Researcher: The target is arsenate reductase from a Flavobacteriales bacterium: MHYEKSELTIIYNSKKSIDKKTLAIAQAISSNINRQDINEVRLSNTLFRLAVGKLNLKAKDIMDKSNPYYQENIKGRDPDIDSAYYMIMNNPALLKNPIALYKGKVVFCSTPSDVLKIC

The starting nanobody, numbered sequentially along its chain, is: QVQLVESGGGLVQPGGSLRLSCAASGFTGRILLMAWFRQAPGKEREGVSWLLTDDSYTTYVDSVKDRFTISRHNANNTVYLQMNMLKPEDTAIYYCAALPDDDDDDDDDYEDYWGQGTQVTVSS

Modelled complex:
């Protein structure tokens, strides 16, 4: 038995319990989850640009400020979107996750419940 | 053991109101999320409204915003769906669902629980 089939994409880290909790809540929104586990898949440039654009962010604001690479190489600078994408591709943990995309909306999930803001 | 029981469905004229109830019992820990879903004949089940229990954040599918209100009564783990200005397209079986909070025992599989449903029919 299926409920809502519109695709919800969630970019998350399967090694973090808080990200797995966010995924569990996302499954209450849609039966069609596109799981983008940063440990298993490469983030597409199209998806990255969509997220940055919809969130109306500077490229560095999609990055995890607690990551040592951010502190050493990015803090106080303003990399362009192409540079940011390649930095994240070389260090996926640099991406600030989870990020949810659903029906043209994009949400940072600072807490697991934030994914419900995408409704 | 775990049980969700919906009630309050029935037949109502367009423009009318109904209040659905969902009584949750048998949970050993706290419930993180309670939600209402509906399934109309020949259609897929769709989410209607969601309530987070710890901060009372609520949200709704666009088609019911400003007409439906989800709320809860903490004393008996009951969630409600107040449905106003009902339309024929709201005709469906309405299901309650609950997601337990499982922070400390993540087995990679999340478990949700569903009630049996209550019929709402909006017809002249």
């Amino acid at each position: 038995m299926h409920y809502e089939k519109s695709e919800l994409t969630i970019i998350y880290n399967s090694k973090k319990s808080i990200d797995k909790k966010t995924l569990a809540i996302a499954q209450a929104i849609s039966s069609n989850i596109n799981r983008q586990d940063i440990n298993e898949v490469r983030l597409s440039n199209t998806l990255f640009r969509l997220a940055v654009g919809k969130l109306n962010l500077k490229a560095k604001d999609i990055m995890d400020k607690s990551n040592p690479y951010y502190q050493e190489n990015i803090k106080g600078r303003d990399p362009d979107i192409d540079s940011a994408y390649y930095m994240i591709m070389n260090n996926p943990a640099l991406l600030k996750n989870p990020i949810a995309l659903y029906k043209g909306k994009v949400v940072f999930c600072s807490t697991p419940s934030d994914v419900l803001k995408i409704c | 053991q775990v049980q969700l029981v919906e009630s309050g469905g029935g037949l109502v004229q367009p423009g009318g109101s109904l209040r659905l109830s969902c009584a949750a019992s048998g949970f050993t820990g706290r419930i993180l999320l309670m939600a209402w879903f509906r399934q109309a004949p020949g259609k897929e089940r769709e989410g209607v409204s969601w309530l987070l229990t710890d901060d009372s954040y609520t949200t709704y599918v666009d088609s019911v915003k400003d007409r439906f209100t989800i709320s809860r009564h903490n004393a008996n783990n009951t969630v409600y769906l107040q449905m106003n200005m009902l339309k024929p397209e709201d005709t469906a079986i309405y299901y309650c669902a609950a997601l337990p909070d499982d922070d400390d025992d993540d087995d990679d599989d999340y478990e949700d629980y569903w009630g049996q449903g209550t019929q709402v029919t909006v017809s002249s």

Modeller: All structures and binding outcomes here are computed rather than measured.

Researcher: Would L32V/W50Y make the nanobody better or worse at binding?

Modeller: Worse, by prediction. In the starting binder, Leu32 in CDR1 rests against the target's Lys21 and Ile25. Trp50 in CDR2 hydrogen-bonds to the target's Ala28 backbone and covers Ala28, Ile29, Leu116 and Cys119. The variant cannot be placed reliably, perhaps because smaller side chains underfill this hydrophobic surface.

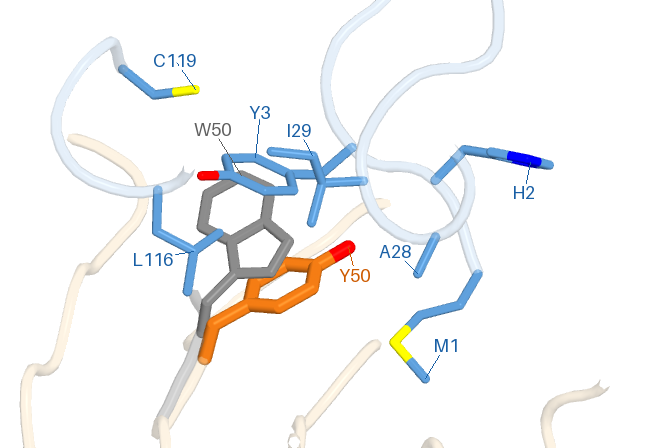
W50Y near the target's Ala28, Ile29, Leu116 and Cys119, with the old side chain gray, the new one orange and target residues blue. These views use one predicted model apiece and draw its polar contacts as dashes; only those that persist from model to model count as bonds in the text.

Researcher: What impact does L32A/Y57F have on the starting design?

Modeller: Predicted binding strength drops sharply. Alanine removes most of the side chain that meets the target's Lys21 and Ile25, while phenylalanine takes the hydroxyl off CDR2's Tyr57, which lies against the target's Leu116. No dependable pose emerges, and either mutation could be responsible.

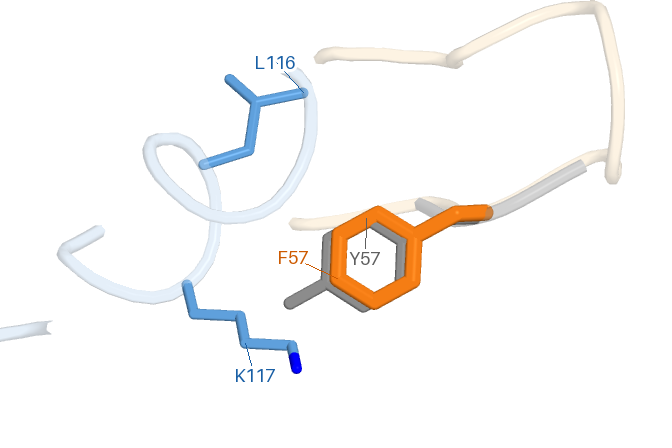
Y57F overlaid on the earlier pose, beside the target's Leu116 and Lys117.

Researcher: Is L32F/L99I predicted to be an improvement?

Modeller: No, it is roughly equal. Phe32 keeps leucine's contacts. In CDR3, Leu99 sits against the target's Ala24 and Ile25, whereas Ile99 only grazes Ala24 and Ala28. The binder's Leu33 and Leu52 now reach Ile25, which may compensate. The starting design stays.

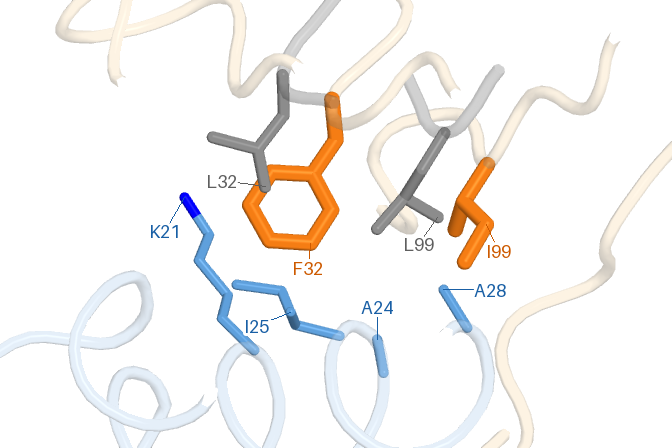
L32F/L99I with the target's Lys21, Ala24, Ile25 and Ala28.

Researcher: Does D101Q/D103G bind more or less avidly?

Modeller: About equally in the prediction, so it is not kept. Both CDR3 aspartates form salt bridges with the target's Lys21; Gln101 merely brushes it and Gly103 has no lasting contact. The binder's Asp54 takes over the pairing, suggesting that this lysine can accept different acidic partners.

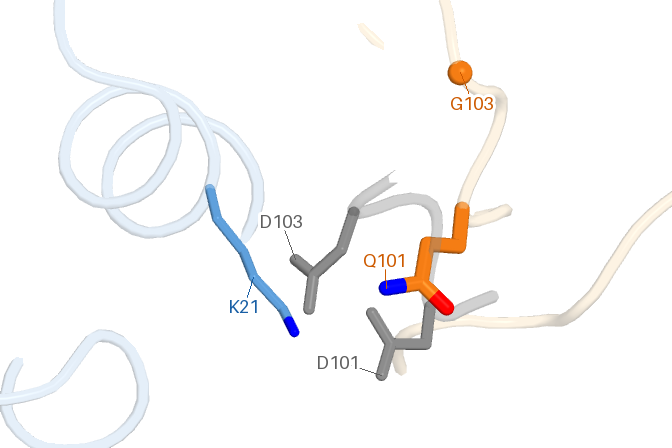
D101Q/D103G near the target's Lys21.

Researcher: Is binding preserved, improved or reduced after L52A/T53I?

Modeller: Improved, as modelled, making this the best design so far. Leu52 in CDR2 presses against the target's Ser113 and Leu116, which Ala52 only skims. Position 53 makes no steady contact before or after. The binder's Asp55 gains a hydrogen bond to Ser113, and its Tyr57 reaches the target's Lys117. Less bulk may let the loop settle closer, though the two mutations' effects cannot be separated.

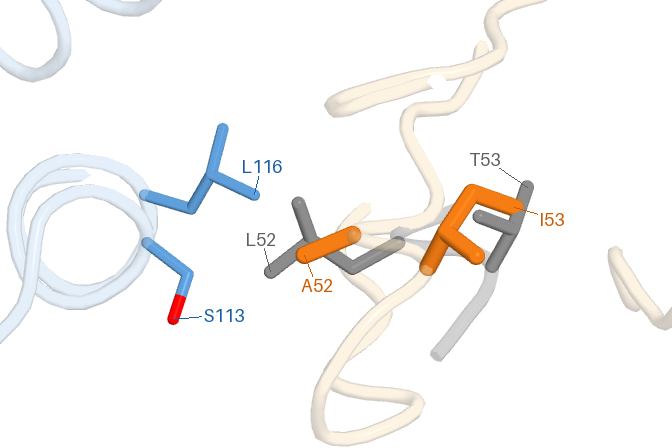
L52A/T53I beside the target's Ser113 and Leu116.

Researcher: Is binding diminished when T59W/Y110K is added?

Modeller: Yes, greatly, according to the prediction, and the pose becomes uncertain. CDR2's Thr59 fits against the target's Leu116 and Cys119, and CDR3's Tyr110 against its Lys21 and Ala24. Tryptophan may crowd the first site, while lysine would bring positive charge near Lys21.

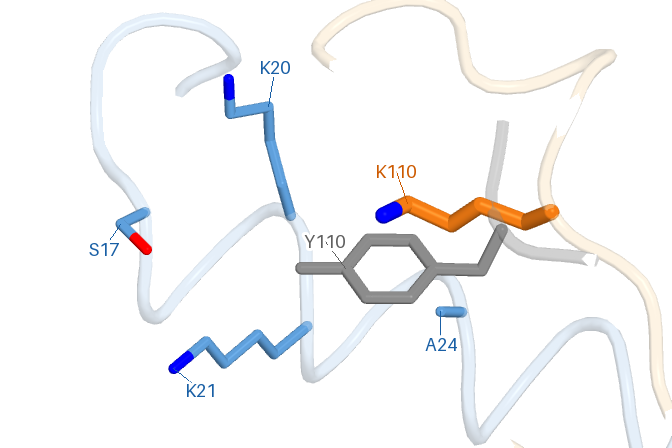
Y110K near the target's Ser17, Lys20, Lys21 and Ala24.

Researcher: Would L32I make the best design so far better or worse?

Modeller: Better, by prediction, and it carries forward. Ile32 contacts the target's Lys21 just as leucine does. Elsewhere, the binder's Phe37 gains contact with the target's Ala28, and Trp50 with its Cys119. Branching nearer the backbone may subtly reseat the binder; the local contact alone does not explain the gain.

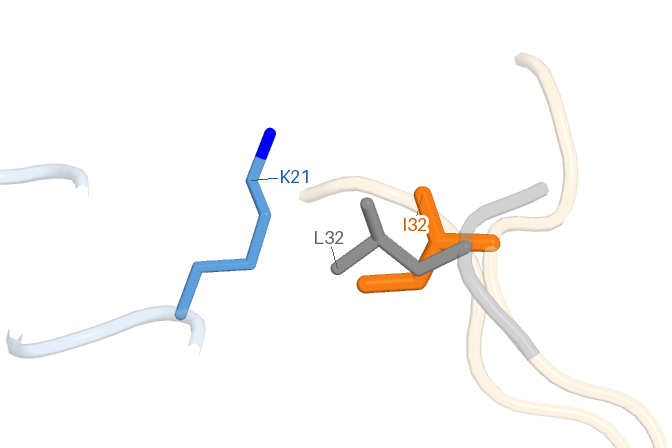
L32I beside the target's Lys21.

Researcher: How does D108Y/Y110F affect binding strength?

Modeller: The computed strength increases, and both CDR3 mutations are kept. Asp108 touches the target's Lys20, while Tyr108 has no steady partner. The ring at 110 moves from the target's Lys21 and Ala24 to its Tyr3, Gln27 and Ala28, and the binder's Trp114 also meets Tyr3. Shedding the hydroxyl may suit this partly nonpolar patch, though position 108 could contribute too.

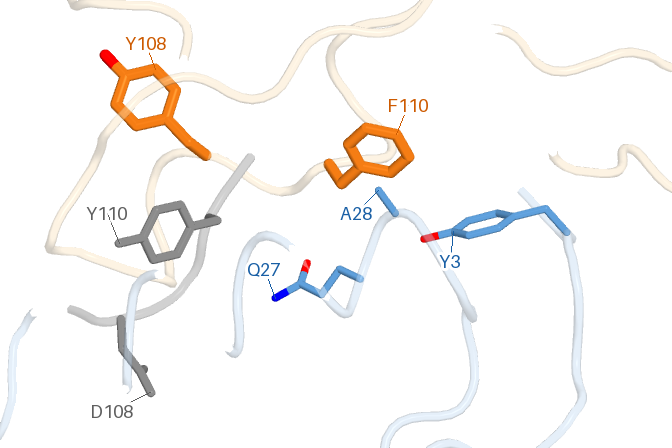
D108Y/Y110F with the target's Tyr3, Gln27 and Ala28, the earlier binder overlaid on the variant's pose.

Researcher: Is I32M/T59L an improvement on that design?

Modeller: No, it is a predicted setback. The binder's Ile32 by now touches the target's Lys21 and Ile25, but Met32 keeps only Lys21. Leu59 holds the target's Cys119 and lets go of Leu116. The pose shifts, breaking the salt bridge between framework Glu44 and the target's Lys5. Compact, branched side chains may fit these sites better.

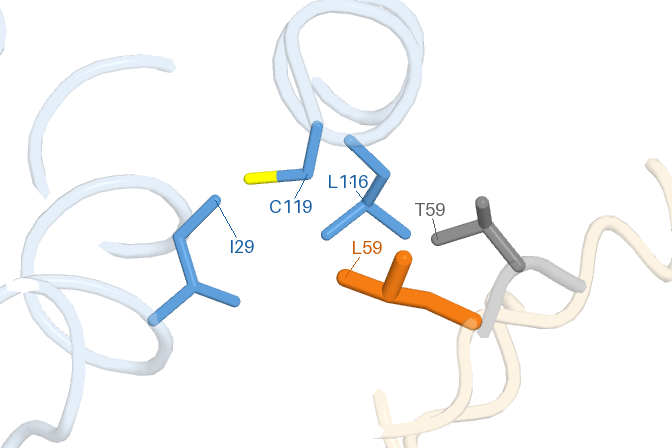
T59L with the target's Ile29, Leu116 and Cys119.

Researcher: Does A52L/Y57F bind more or less avidly than the best design so far?

Modeller: Less avidly, as computed. Leu52 makes fuller contact than alanine, reaching the target's Ile25, Ser113 and Leu116. Yet Phe57 keeps only Leu116, losing Lys117, and the salt bridges from the binder's Glu44 and Asp101 disappear. Extra local contact may come at the cost of the wider fit.

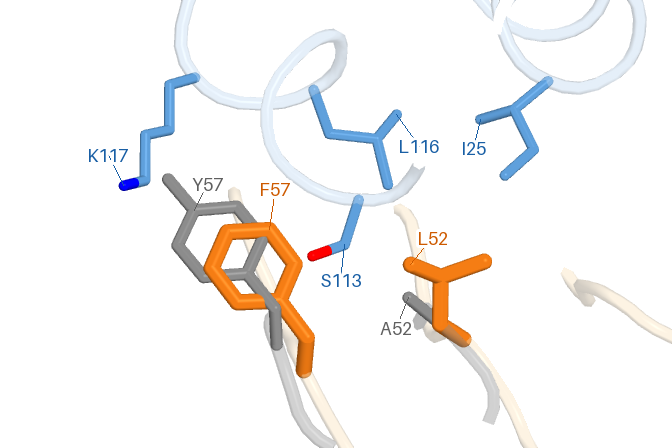
A52L/Y57F with the target's Ile25, Ser113, Leu116 and Lys117.

Researcher: Does L33F/L99T preserve, improve or reduce binding?

Modeller: It greatly reduces predicted binding. CDR1's Leu33 lies against the target's Leu116, and CDR3's Leu99 against its Ala24 and Ile25. With no trustworthy pose, I can only infer that the ring is too bulky, or threonine too small and polar, for these hydrophobic sites.

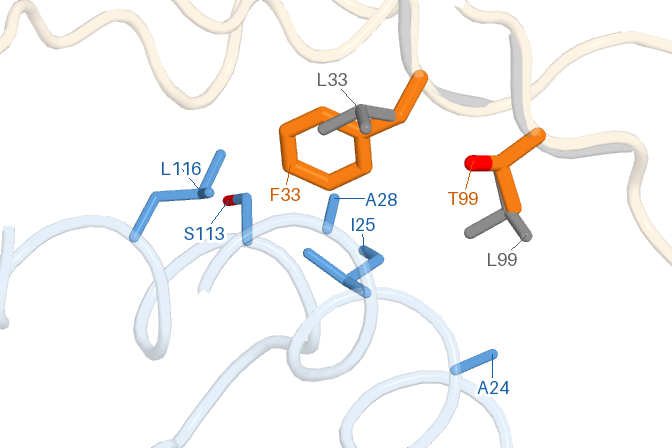
L33F/L99T overlaid on the earlier pose, near the target's Ala24, Ile25, Ala28, Ser113 and Leu116.

Researcher: Is binding diminished with A52D/F110Y?

Modeller: Yes, severely in the model, and the binder adopts a different pose. Position 52 leaves the target's Ser113 and Leu116, with the aspartate forming a salt bridge to its Lys21. Tyr110 abandons the target's Tyr3, Gln27 and Ala28 for Ala24, hydrogen-bonding to its backbone. The new polar bonds apparently fail to make up for the lost arrangement.

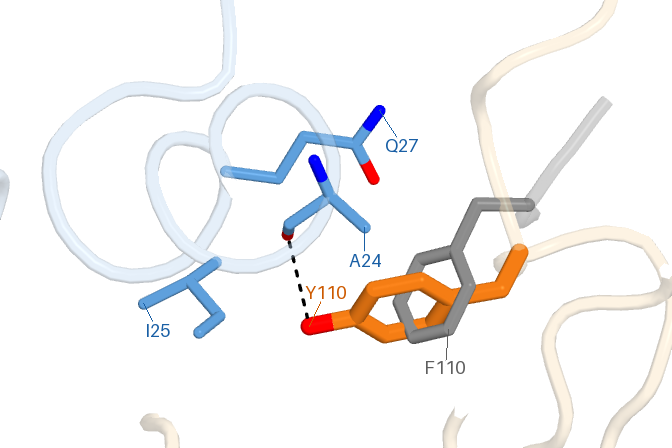
F110Y with the target's Ala24, Ile25 and Gln27, the earlier binder overlaid on the variant's pose.

Researcher: Hypothetically, would D103H/F110I weaken or strengthen the nanobody's hold on the target?

Modeller: Neither, by prediction, so it is not adopted. The binder's Asp103 only grazes the target's Lys20, and His103 has no regular contact. Ile110 retains the target's Tyr3 and Ala28, while the binder's Tyr108 picks up Gln27. Position 110 seems to need hydrophobic bulk more than a ring.

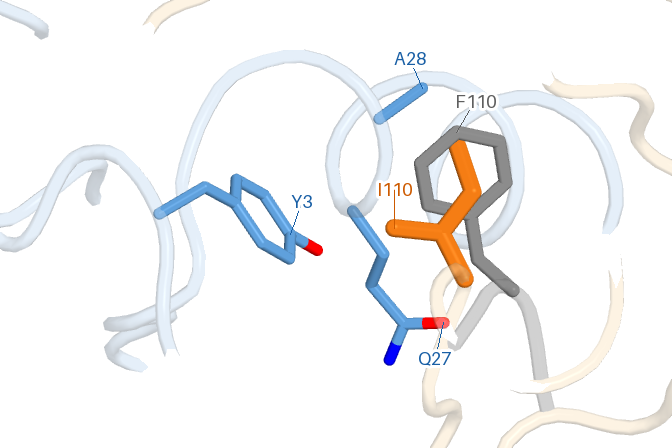
F110I beside the target's Tyr3, Gln27 and Ala28.

Researcher: What is the impact of L99Y?

Modeller: Predicted binding strength decreases. Tyr99 trades leucine's contacts with the target's Ala24 and Ile25 for Gln27 and Ala28. That is where the binder's Phe110 sits, and Phe110 loses the target's Tyr3, moving toward its Leu23 and Ala24. The larger side chain appears to displace a useful neighbor.

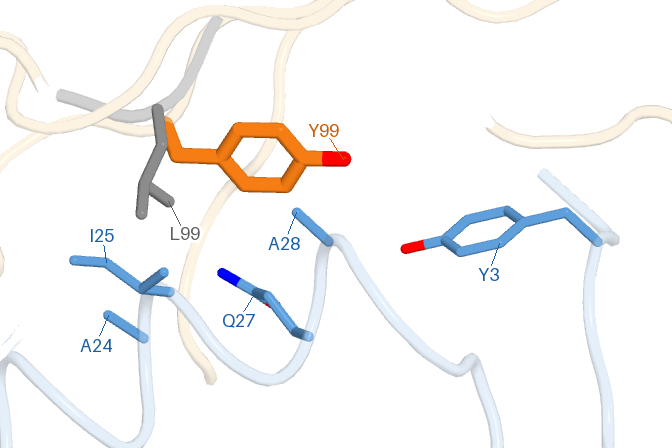
L99Y with the target's Tyr3, Ala24, Ile25, Gln27 and Ala28.

Researcher: Is W50L expected to improve on the best design so far?

Modeller: No, it is a large predicted setback, with no reliable placement. Leucine can neither donate Trp50's hydrogen bond to the target's Ala28 backbone nor offer as broad a face to Ala28, Leu116 and Cys119. As this mutation comes alone, it points to tryptophan as an anchor.

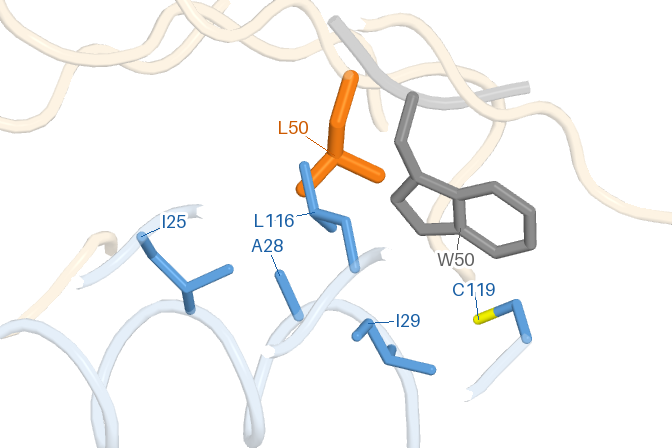
W50L near the target's Ile25, Ala28, Ile29, Leu116 and Cys119.

Researcher: Does T59W on its own bind more or less avidly?

Modeller: Far less avidly, as modelled, and the pose is unresolved. The space Thr59 occupies beside the target's Leu116 and Cys119 probably cannot hold an indole ring. This mutation could therefore account for the earlier T59W/Y110K result, leaving the lysine's effect unknown.

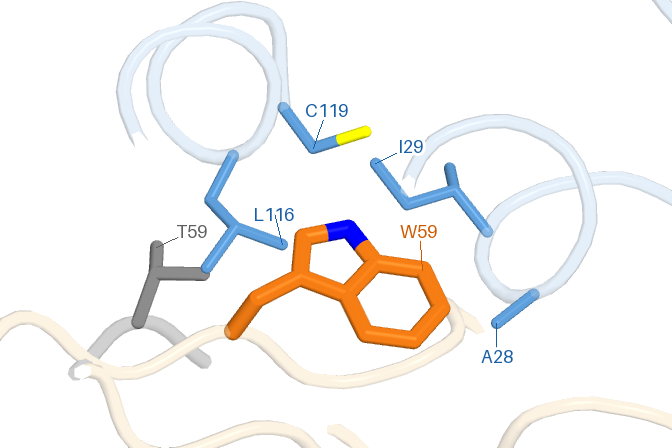
T59W near the target's Ala28, Ile29, Leu116 and Cys119.

Researcher: Is binding preserved, improved or reduced by D109L/E111W?

Modeller: Preserved, by prediction, so neither CDR3 mutation is kept. Position 109 makes no consistent contact either way. Trp111 keeps glutamate's contact with the target's Tyr3 and adds Ala28, but the binder's Phe110 loses Tyr3, and its Ile32 and Leu33 also lose contacts. The gains and losses seem to cancel.

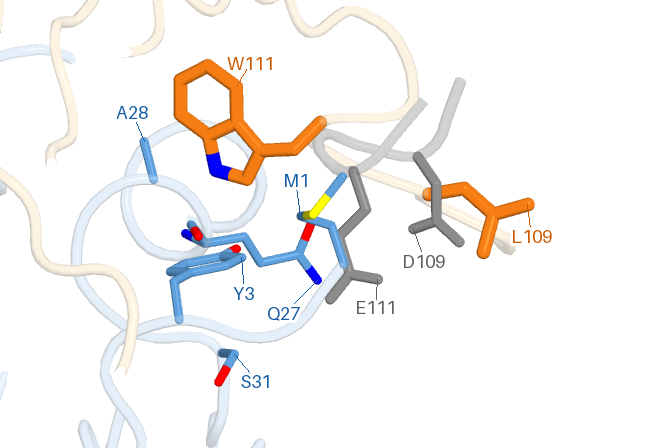
D109L/E111W with the target's Met1, Tyr3, Gln27, Ala28 and Ser31.

Researcher: Which design comes out best overall?

Modeller: The one carrying L32I/L52A/T53I/D108Y/Y110F, which is predicted to bind far better than the start, with a confidently modelled interface.

Its sequence is: QVQLVESGGGLVQPGGSLRLSCAASGFTGRIILMAWFRQAPGKEREGVSWLAIDDSYTTYVDSVKDRFTISRHNANNTVYLQMNMLKPEDTAIYYCAALPDDDDDDDYDFEDYWGQGTQVTVSS

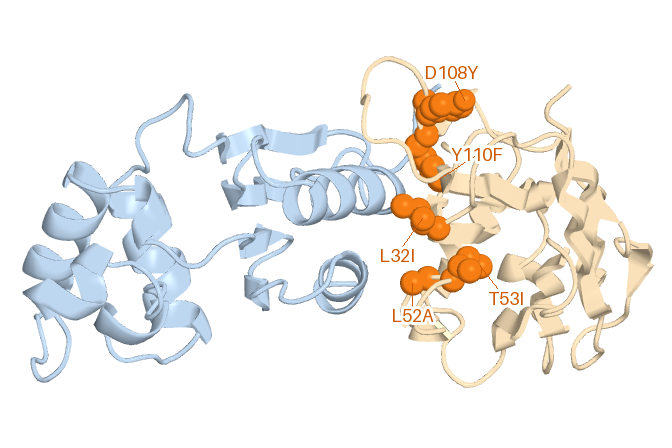
The final complex, with the target pale blue, the binder pale orange and side chains that differ from the start as orange spheres.

Researcher: What does this target want from a binder?

Modeller: The predictions favor closely fitted hydrophobic cover of the target's Ala24, Ile25, Ala28, Leu116 and Cys119. On the binder, that means tryptophan at 50 with its hydrogen bond to the target's backbone, isoleucine at 32, leucine-sized side chains at 33 and 99, and compact threonine at 59. A nonpolar residue at 110, phenylalanine or isoleucine, suits the patch around the target's Tyr3. Alanine at 52 and tyrosine at 57 are favored too, though neither is tested alone.

Around that core, the favored design pairs its Glu44 and Asp101 with the target's Lys5 and Lys21, and its Asp55 with Ser113. Binder positions 103, 109 and 111 look tolerant.

The predictions argue against shrinking Trp50, enlarging Thr59 or putting tyrosine at 99 and, less certainly, against charge at 52 or a very small residue at 32. A new contact is not expected to help if it unseats those around it.